Designing a nanobody against Gsl4224

The starting design is a nanobody that the prediction cannot place on its target with any confidence. That target is the Gsl4224 protein from Gloeobacter, or possibly one domain of it. All structures and effects on binding described here are computed, not measured.

Target sequence: MTVTLQKVETEIIEILMEMTADWDLDVEQIQPQTSLVEELEFASIDYVHLVVEIEEHFQRKLDFSELILRDGKYVSDISVQELVNFVTRKLNQD

Starting nanobody: QVQLVESGGGLVQAGGSLRLSCAASGFTFSTYLMAWYRQAPGKEREWVAAILGNGDLIKYADSVKGRFTISRDNAKNTVYLQMNSLKPEDTAVYYCYVDDRREYWGQGTQVTVSA

This is the structural model for those sequences.
């Protein structure tokens, strides 16, 4: 399967908008530079929900541990762009 | 108060197996990151394996892939490390770790693998 980075970005932003719709955030728009923890206020459970939503949407296992964990710990934060780059790369590897 | 208690360490010959357990309390177990680390004499503490959710995300250090298996039993608030095909270089104190807004560590359990 071959997907464009722009298509993945659009779909990831829609997923993030749906997840955060009732979180009462100060963010007006989710953009590539938007941070998941600092700006969208992700907690540990939200990473699990995000992984499930993305893998269900694309019907693929993507091994998100490569993105969200470093040496057994959560990375401090992830941008939307980093998330989109990761998902695009994984979808195009097969 | 988060409390982590490791057990299952001991002395075993190379090629043998051990199963470590970490009983956890003081938080909602199913939603947080749990991991195992180890520290050999004279070395820095290193990550071994991690598990998140009901096993939705599992990762291993390269040095233990295929030999170690991390698992969790949310009903018992316990995380396990099954260690097979043990080598002398696996000798270390093994620590249970959780990230529940703060980092928490257990007291450790000694694993010694003799040649």
């Amino acid at each position: 399967m071959t997907v464009t980075l722009q298509k993945v970005e659009t779909e990831i932003i829609e997923i993030l908008m749906e997840m955060t719709a009732d979180w009462d955030l100060d963010v007006e728009q989710i953009q590539p530079q938007t941070s998941l923890v600092e700006e969208l206020e992700f907690a540990s459970i939200d990473y699990v929900h995000l992984v499930v939503e993305i893998e269900e949407h694309f019907q693929r296992k993507l091994d998100f541990s490569e993105l969200i964990l470093r040496d057994g710990k959560y990375v401090s934060d992830i941008s939307v762009q980093e998330l989109v780059n990761f998902v695009t790369r994984k979808l195009n590897q097969d | 108060q988060v409390q982590l208690v490791e057990s299952g360490g001991g002395l075993v010959q190379a090629g043998g197996s051990l199963r470590l357990s970490c009983a956890a309390s003081g938080f909602t177990f199913s939603t947080y990151l749990m991991a195992w680390y180890r520290q050999a004499p004279g070395k820095e503490r290193e990550w071994v394996a991690a598990i998140l959710g009901n096993g939705d995300l599992i990762k291993y250090a390269d040095s233990v892939k295929g030999r170690f298996t991390i698992s969790r039993d949310n009903a018992k608030n316990t995380v396990y490390l099954q260690m097979n095909s043990l080598k002398p270089e696996d000798t270390a104190v093994y620590y249970c770790y959780v990230d529940d807004r703060r980092e928490y560590w257990g007291q450790g359990t000694q694993v010694t693998v003799s040649a």

Residues are numbered sequentially along each chain, not by an antibody scheme. Every edit is in the nanobody, and each step is compared with the parent, the best design so far.

1. What happens when Leu33 goes to Ile in CDR1 and Ala50 to Ile in CDR2? Neither has a reliable contact to begin with. The result is a predicted loss. The placement remains uncertain, so contacts offer no explanation.

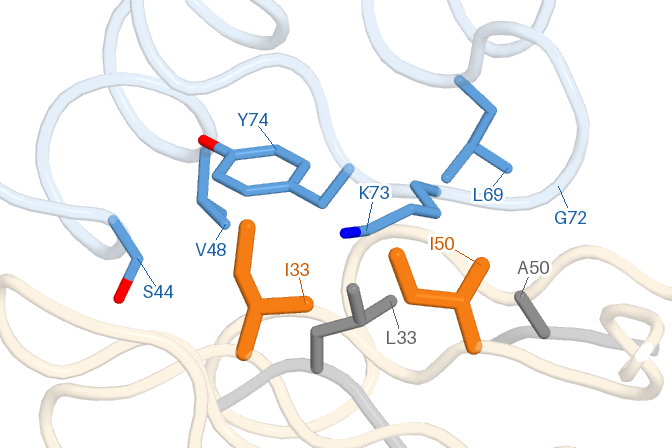
Leu33 to Ile and Ala50 to Ile near the target's Val48, Leu69, Lys73 and Tyr74, with old side chains gray, new ones orange and target residues blue. Dashes in these pictures mark polar contacts in a single prediction; the text counts only contacts that most of the models share.

2. How does Thr31 to Asn fare? This CDR1 threonine has no known partner on the target. A predicted loss follows, and the nanobody still has no dependable position from which to read a cause.

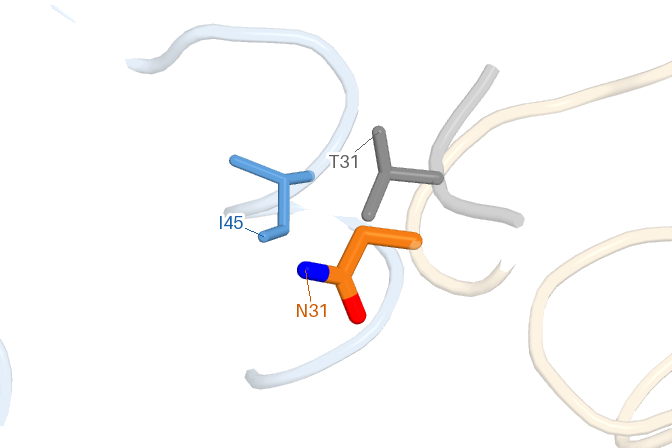
Thr31 to Asn, with the target's Ile45.

3. What comes of Tyr97 to Phe? The edit removes a hydroxyl from a CDR3 residue whose contacts are not established. It brings a predicted loss, again without a trustworthy pose, and the starting design remains the parent.

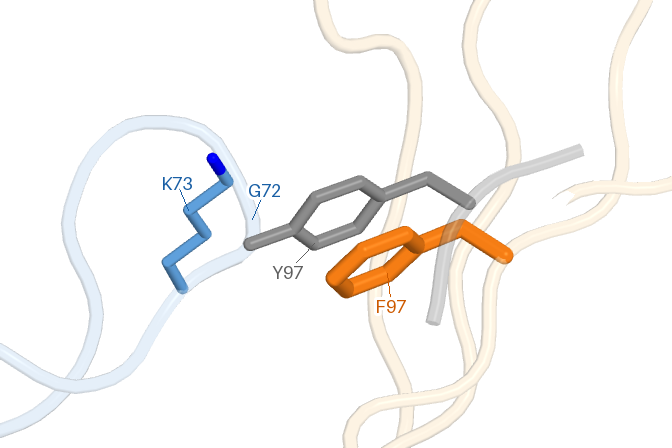
Tyr97 to Phe beside the target's Gly72 and Lys73.

4. What about Leu57 to Ile in CDR2, with Arg101 to Trp in CDR3? Neither old residue can be assigned a contact. The pair gives a predicted gain and is carried forward. A pose now emerges, with Ile57 against the target's Ser65. Trp101 lies against the target's Val37, Ala43, Ser44, Tyr47 and Tyr74 and hydrogen-bonds to its Phe42 backbone. The broad indole ring plausibly anchors the loop on this largely nonpolar patch, though the credit cannot be divided between the edits.

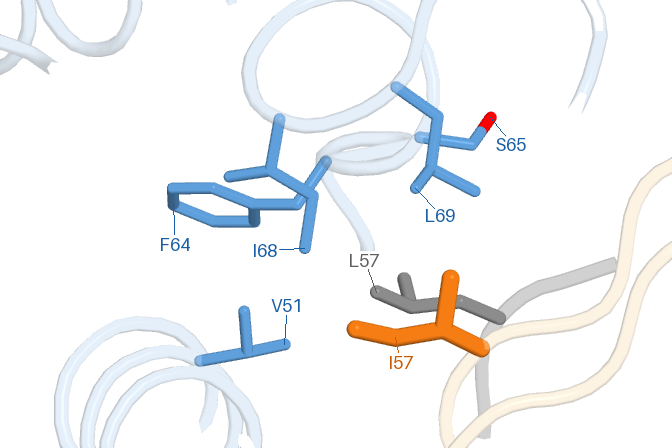
Leu57 to Ile among the target's Val51, Phe64, Ser65, Ile68 and Leu69.

5. How does the parent respond to Leu33 to Glu, Leu52 to Phe and Asp100 to Gln? Leu33 rests on the target's Leu69, Lys73 and Tyr74, and Leu52 in CDR2 on its Val48 and Tyr74. Asp100 in CDR3 hydrogen-bonds to its Ser44. The predicted loss is large, and the pose becomes unreliable. A charge in a greasy site or a bulkier neighbour could be responsible, as could a disturbed hydrogen bond.

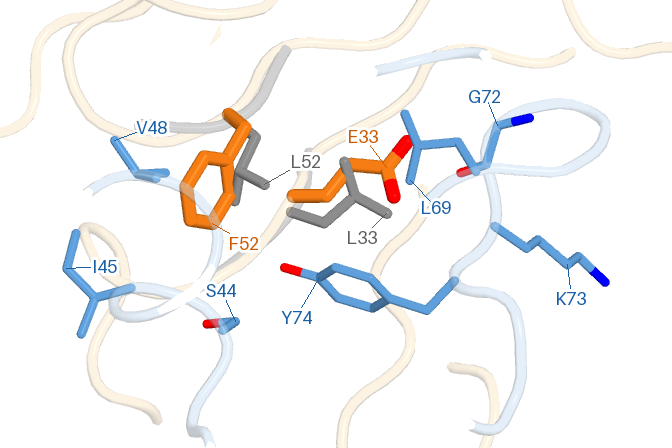
Leu33 to Glu and Leu52 to Phe, overlaid on the parent's pose near the target's Val48, Leu69, Lys73 and Tyr74.

6. What do Leu33 to Phe and Asp99 to Gly do together? Leu33 and the CDR3 residue Asp99 both touch the target's Tyr74, and Leu33 also meets its Leu69 and Lys73. They produce a large predicted loss, with no clear placement left. The ring may crowd the leucine's site, while glycine removes a side chain and may loosen CDR3.

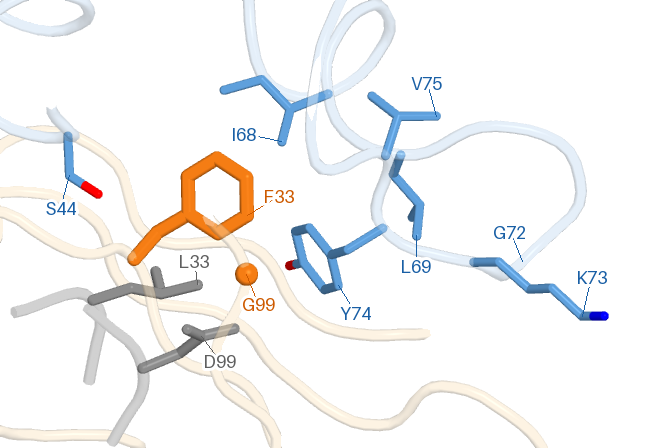
Leu33 to Phe and Asp99 to Gly near the target's Ser44, Leu69, Lys73 and Tyr74.

7. What is the effect of Met34 to Ala? This CDR1 methionine makes no consistent contact with the target. The edit yields a predicted gain and joins the parent. Alanine has no lasting contact either, so the interface does not explain the result. Because this position usually faces into the nanobody's core, a shift in how CDR1 sits is one possibility.

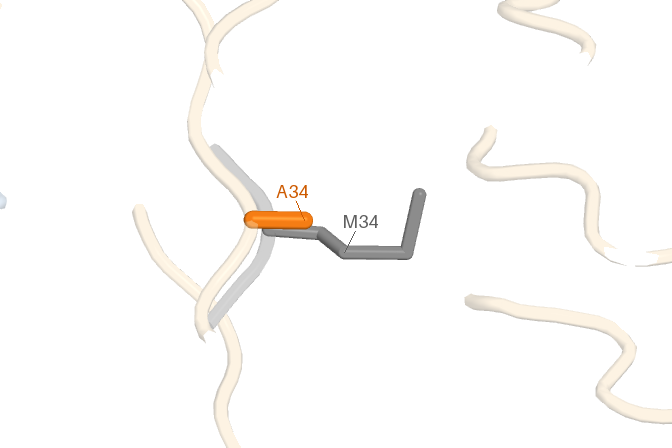
Met34 to Ala, with no target residue near enough to draw.

8. Where does Leu52 to Ile lead? The leucine lies against the target's Val48 and Tyr74. On its own, the swap is a predicted loss. Isoleucine keeps the target's Tyr74 and reaches its Ile68 and Leu69, but leaves Val48. The two side chains are the same size and similarly nonpolar, so shape probably matters here.

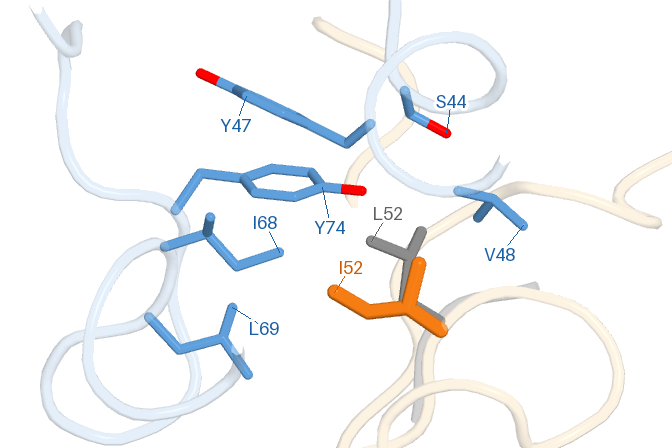
Leu52 to Ile among the target's Val48, Ile68, Leu69 and Tyr74.

9. What follows from Gly53 to Pro and Trp101 to Arg? Gly53 in CDR2 only grazes the target's Val48. Trp101 covers the target's Val37, Ala43, Tyr47 and Tyr74 and bonds to its Phe42 backbone. A predicted loss results. Proline settles against the target's Ile45 and Val48, but arginine merely brushes its Glu41 and Ala43. The nanobody's Thr31 and Asp56 also lose touch with the target's Ile45 and Val48, respectively. Giving up the CDR3 anchor is a likely cause, though proline may also distort CDR2.

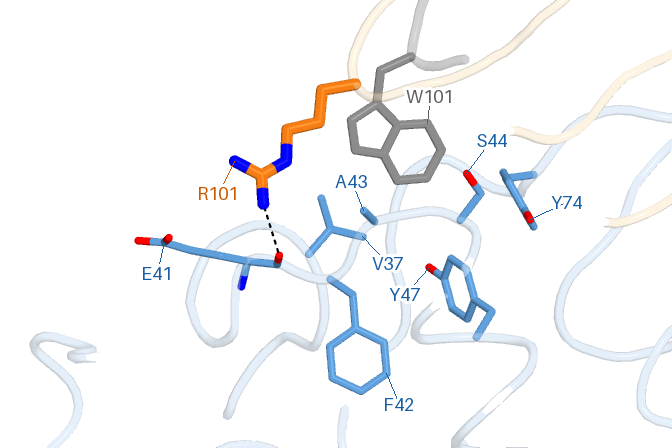
Trp101 to Arg near the target's Val37, Glu41, Phe42, Ala43, Tyr47 and Tyr74.

10. How do Leu33 to His, Leu52 to Phe and Asp100 to Glu fare? The leucines share the target's Tyr74 and between them cover its Val48, Leu69 and Lys73, while Asp100 now only skims its Ser44. The combination is a large predicted loss, and no credible pose survives. Flat, rigid rings may fit poorly where the leucines sit, although no edit is tested alone.

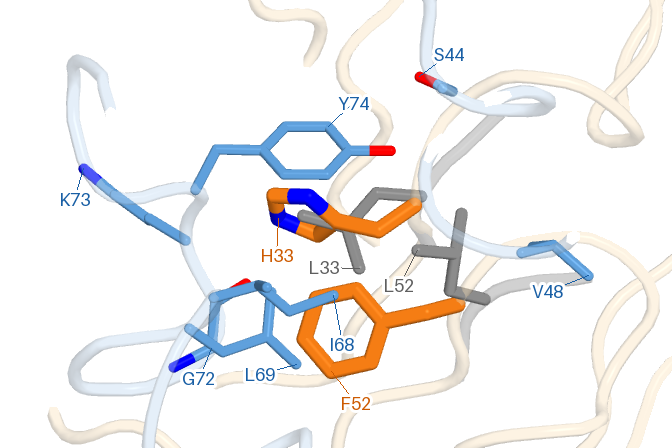
Leu33 to His and Leu52 to Phe, overlaid on the parent's pose near the target's Val48, Leu69, Lys73 and Tyr74.

11. What does Lys59 to Arg change? The lysine, in CDR2, touches the target's Ser65. Although the charge is preserved, the step shows a predicted loss. Arginine touches the same serine, so the contacts leave the difference unexplained.

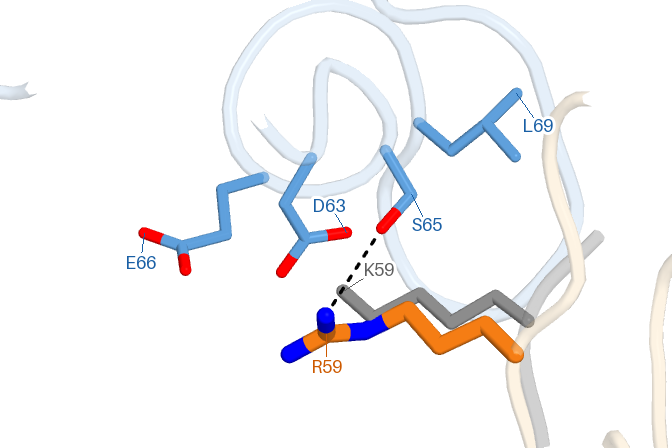
Lys59 to Arg near the target's Asp63, Ser65, Glu66 and Leu69.

12. What happens with Leu33 to Met, Leu52 to Ile and Asp56 to Val? Leu33 meets the target's Leu69, Lys73 and Tyr74, Leu52 its Val48 and Tyr74, and Asp56 in CDR2 its Val48. Together they give a predicted loss. Met33 lets go of the target's Leu69, and Ile52 shifts as in step 8. Val56 spreads across the target's Val48, Val51 and Val52, a good chemical match that may be outweighed by the other edits.

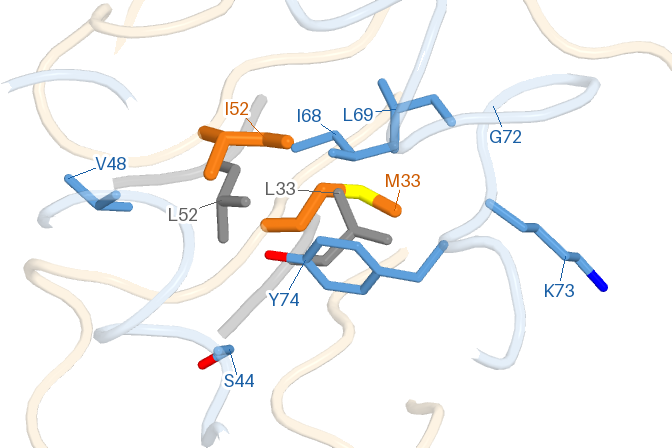
Leu33 to Met and Leu52 to Ile near the target's Val48, Ile68, Leu69, Lys73 and Tyr74.

13. What comes of pairing Leu33 to Phe with Glu103 to Arg? Both old residues touch the target's Lys73: Leu33 packs against it and the nearby Leu69 and Tyr74, while Glu103 in CDR3 forms a salt bridge with it. A large predicted loss follows, and the placement turns uncertain. Arginine would put like charges together, probably compounding any crowding from phenylalanine.

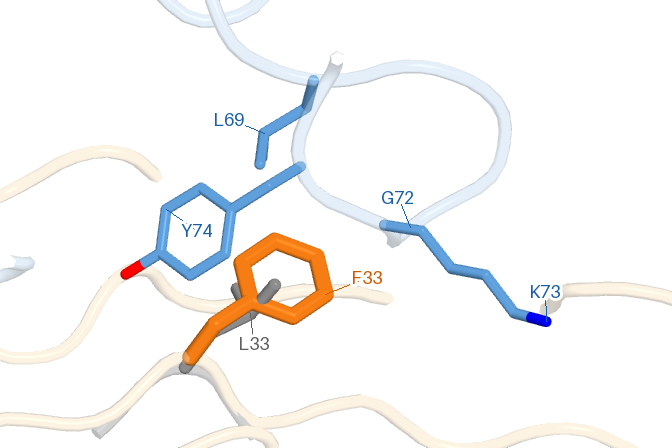
Leu33 to Phe, overlaid on the parent's pose beside the target's Leu69, Gly72, Lys73 and Tyr74.

14. How about Phe29 to Ile, Asp56 to Leu and Trp101 to Asp? Phe29 in CDR1 has no persistent target contact, Asp56 touches the target's Val48, and Trp101 covers the patch around its Tyr47. This is a predicted gain, and all three edits enter the parent. Ile29 still has no steady partner, while Leu56 spans the target's Val48, Val51 and Val52. Asp101 lies against the target's Ala43 and Ser44, hydrogen-bonding to both the side chain and backbone of that serine. Elsewhere, the nanobody's Asp99 gains a bond to the same Ser44 and Ile57 reaches the target's Phe64, while Thr31 leaves its Ile45. Leucine probably suits the valines better than a charge does, and aspartate suits Ser44, which sits at the start of a helix, where backbone NH groups tend to be free. No single edit can claim the gain.

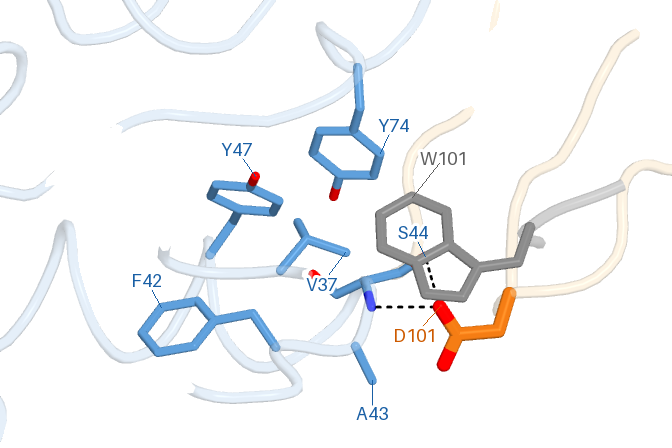
Trp101 to Asp near the target's Phe42, Ala43, Ser44, Tyr47 and Tyr74.

15. What do Tyr32 to Ser, Leu33 to Phe and Ala50 to Val do? Tyr32 in CDR1 leans on the target's Ser44, Leu33 on its Leu69, Lys73 and Tyr74, and Ala50 just reaches its Gly72. The outcome is a large predicted loss, with no dependable pose. Serine likely gives up the ring's packing, and the other edits may add bulk where there is little room. Every variant carrying Phe33 has lost its pose, though always alongside other edits.

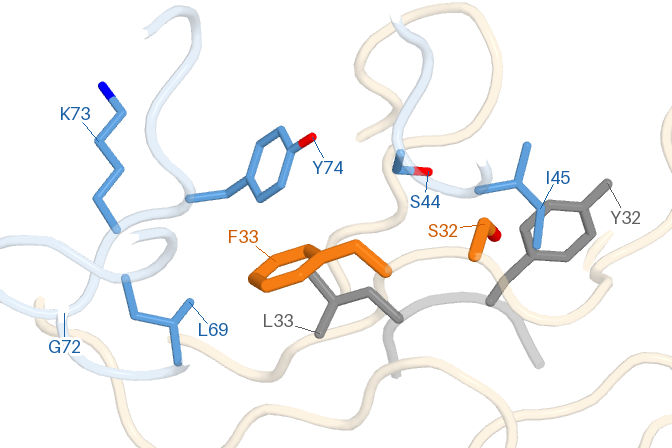
Leu33 to Phe and Tyr32 to Ser near the target's Ser44, Leu69, Lys73 and Tyr74.

16. What is the effect of Leu56 to Arg with Asp101 to Phe? Leu56 covers the target's Val48, Val51 and Val52, and Asp101 touches its Ala43 and hydrogen-bonds to its Ser44. The pair brings a large predicted loss. Arg56 forms a salt bridge with the target's Glu55 but leaves its Val48, and Phe101 spreads over its Val37, Phe42, Ala43, Ser44, Tyr47 and Tyr74. The hydrogen bonds from positions 99 and 101 to the target's Ser44 disappear, as does Ile57's contact with its Phe64. The new contacts apparently cannot repay those losses.

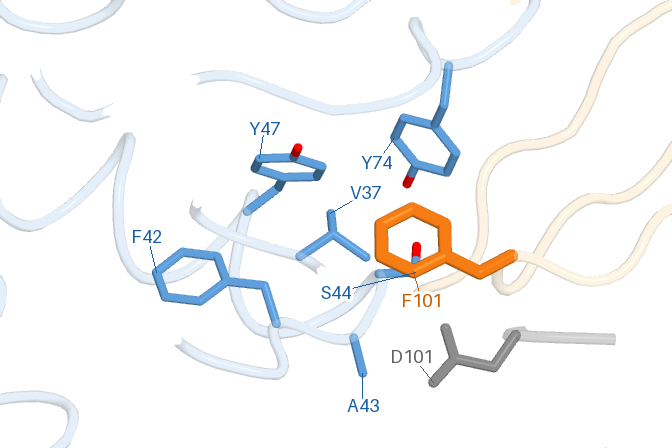
Asp101 to Phe near the target's Val37, Phe42, Ala43, Ser44, Tyr47 and Tyr74.

The best design is the one from step 14, carrying Phe29 to Ile, Met34 to Ala, Asp56 to Leu, Leu57 to Ile and Arg101 to Asp. It shows a large predicted gain over the start, and its modelled interface is moderately confident.

Final nanobody: QVQLVESGGGLVQAGGSLRLSCAASGFTISTYLAAWYRQAPGKEREWVAAILGNGLIIKYADSVKGRFTISRDNAKNTVYLQMNSLKPEDTAVYYCYVDDDREYWGQGTQVTVSA

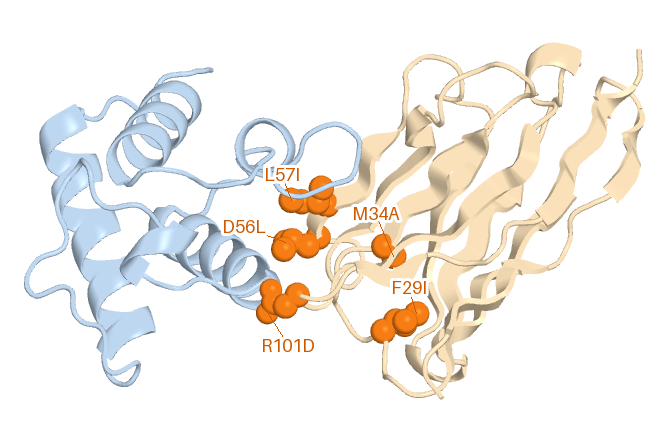
The final complex, with the target pale blue, the nanobody pale orange and side chains that differ from the start as orange spheres.

What does this target want from a binder? The predictions favor aliphatic side chains along its nonpolar face. The nanobody's Leu33 and Leu52 flank the target's Tyr74, Leu56 covers its Val48, Val51 and Val52, and Ile57 meets its Phe64, Ser65 and Ile68.

They also favor acidic partners at two polar sites. The nanobody's Asp99 and Asp101 hydrogen-bond to the target's Ser44, with Tyr32 packed alongside, although Trp101 offers another way to occupy that region. The nanobody's Glu103 pairs with the target's Lys73, which is also surrounded by the nanobody's Tyr37, Tyr97 and Trp105. The framework helps hold the adjacent loop too: Tyr37 bonds to the target's Asp71 backbone, and Trp47 rests on its Asp71 and Gly72. Away from the interface, alanine is favored over methionine at nanobody position 34.

In the nanobody, the predictions argue against Ile52, Asn31 and Arg59, each tested alone. Less certainly, since these edits come in combinations, they discourage rings or polar groups at 33, phenylalanine at 52, and arginine at 56, 101 or 103. A wider spread of contacts is no advantage in these models when it comes at the cost of well-matched packing and hydrogen bonds.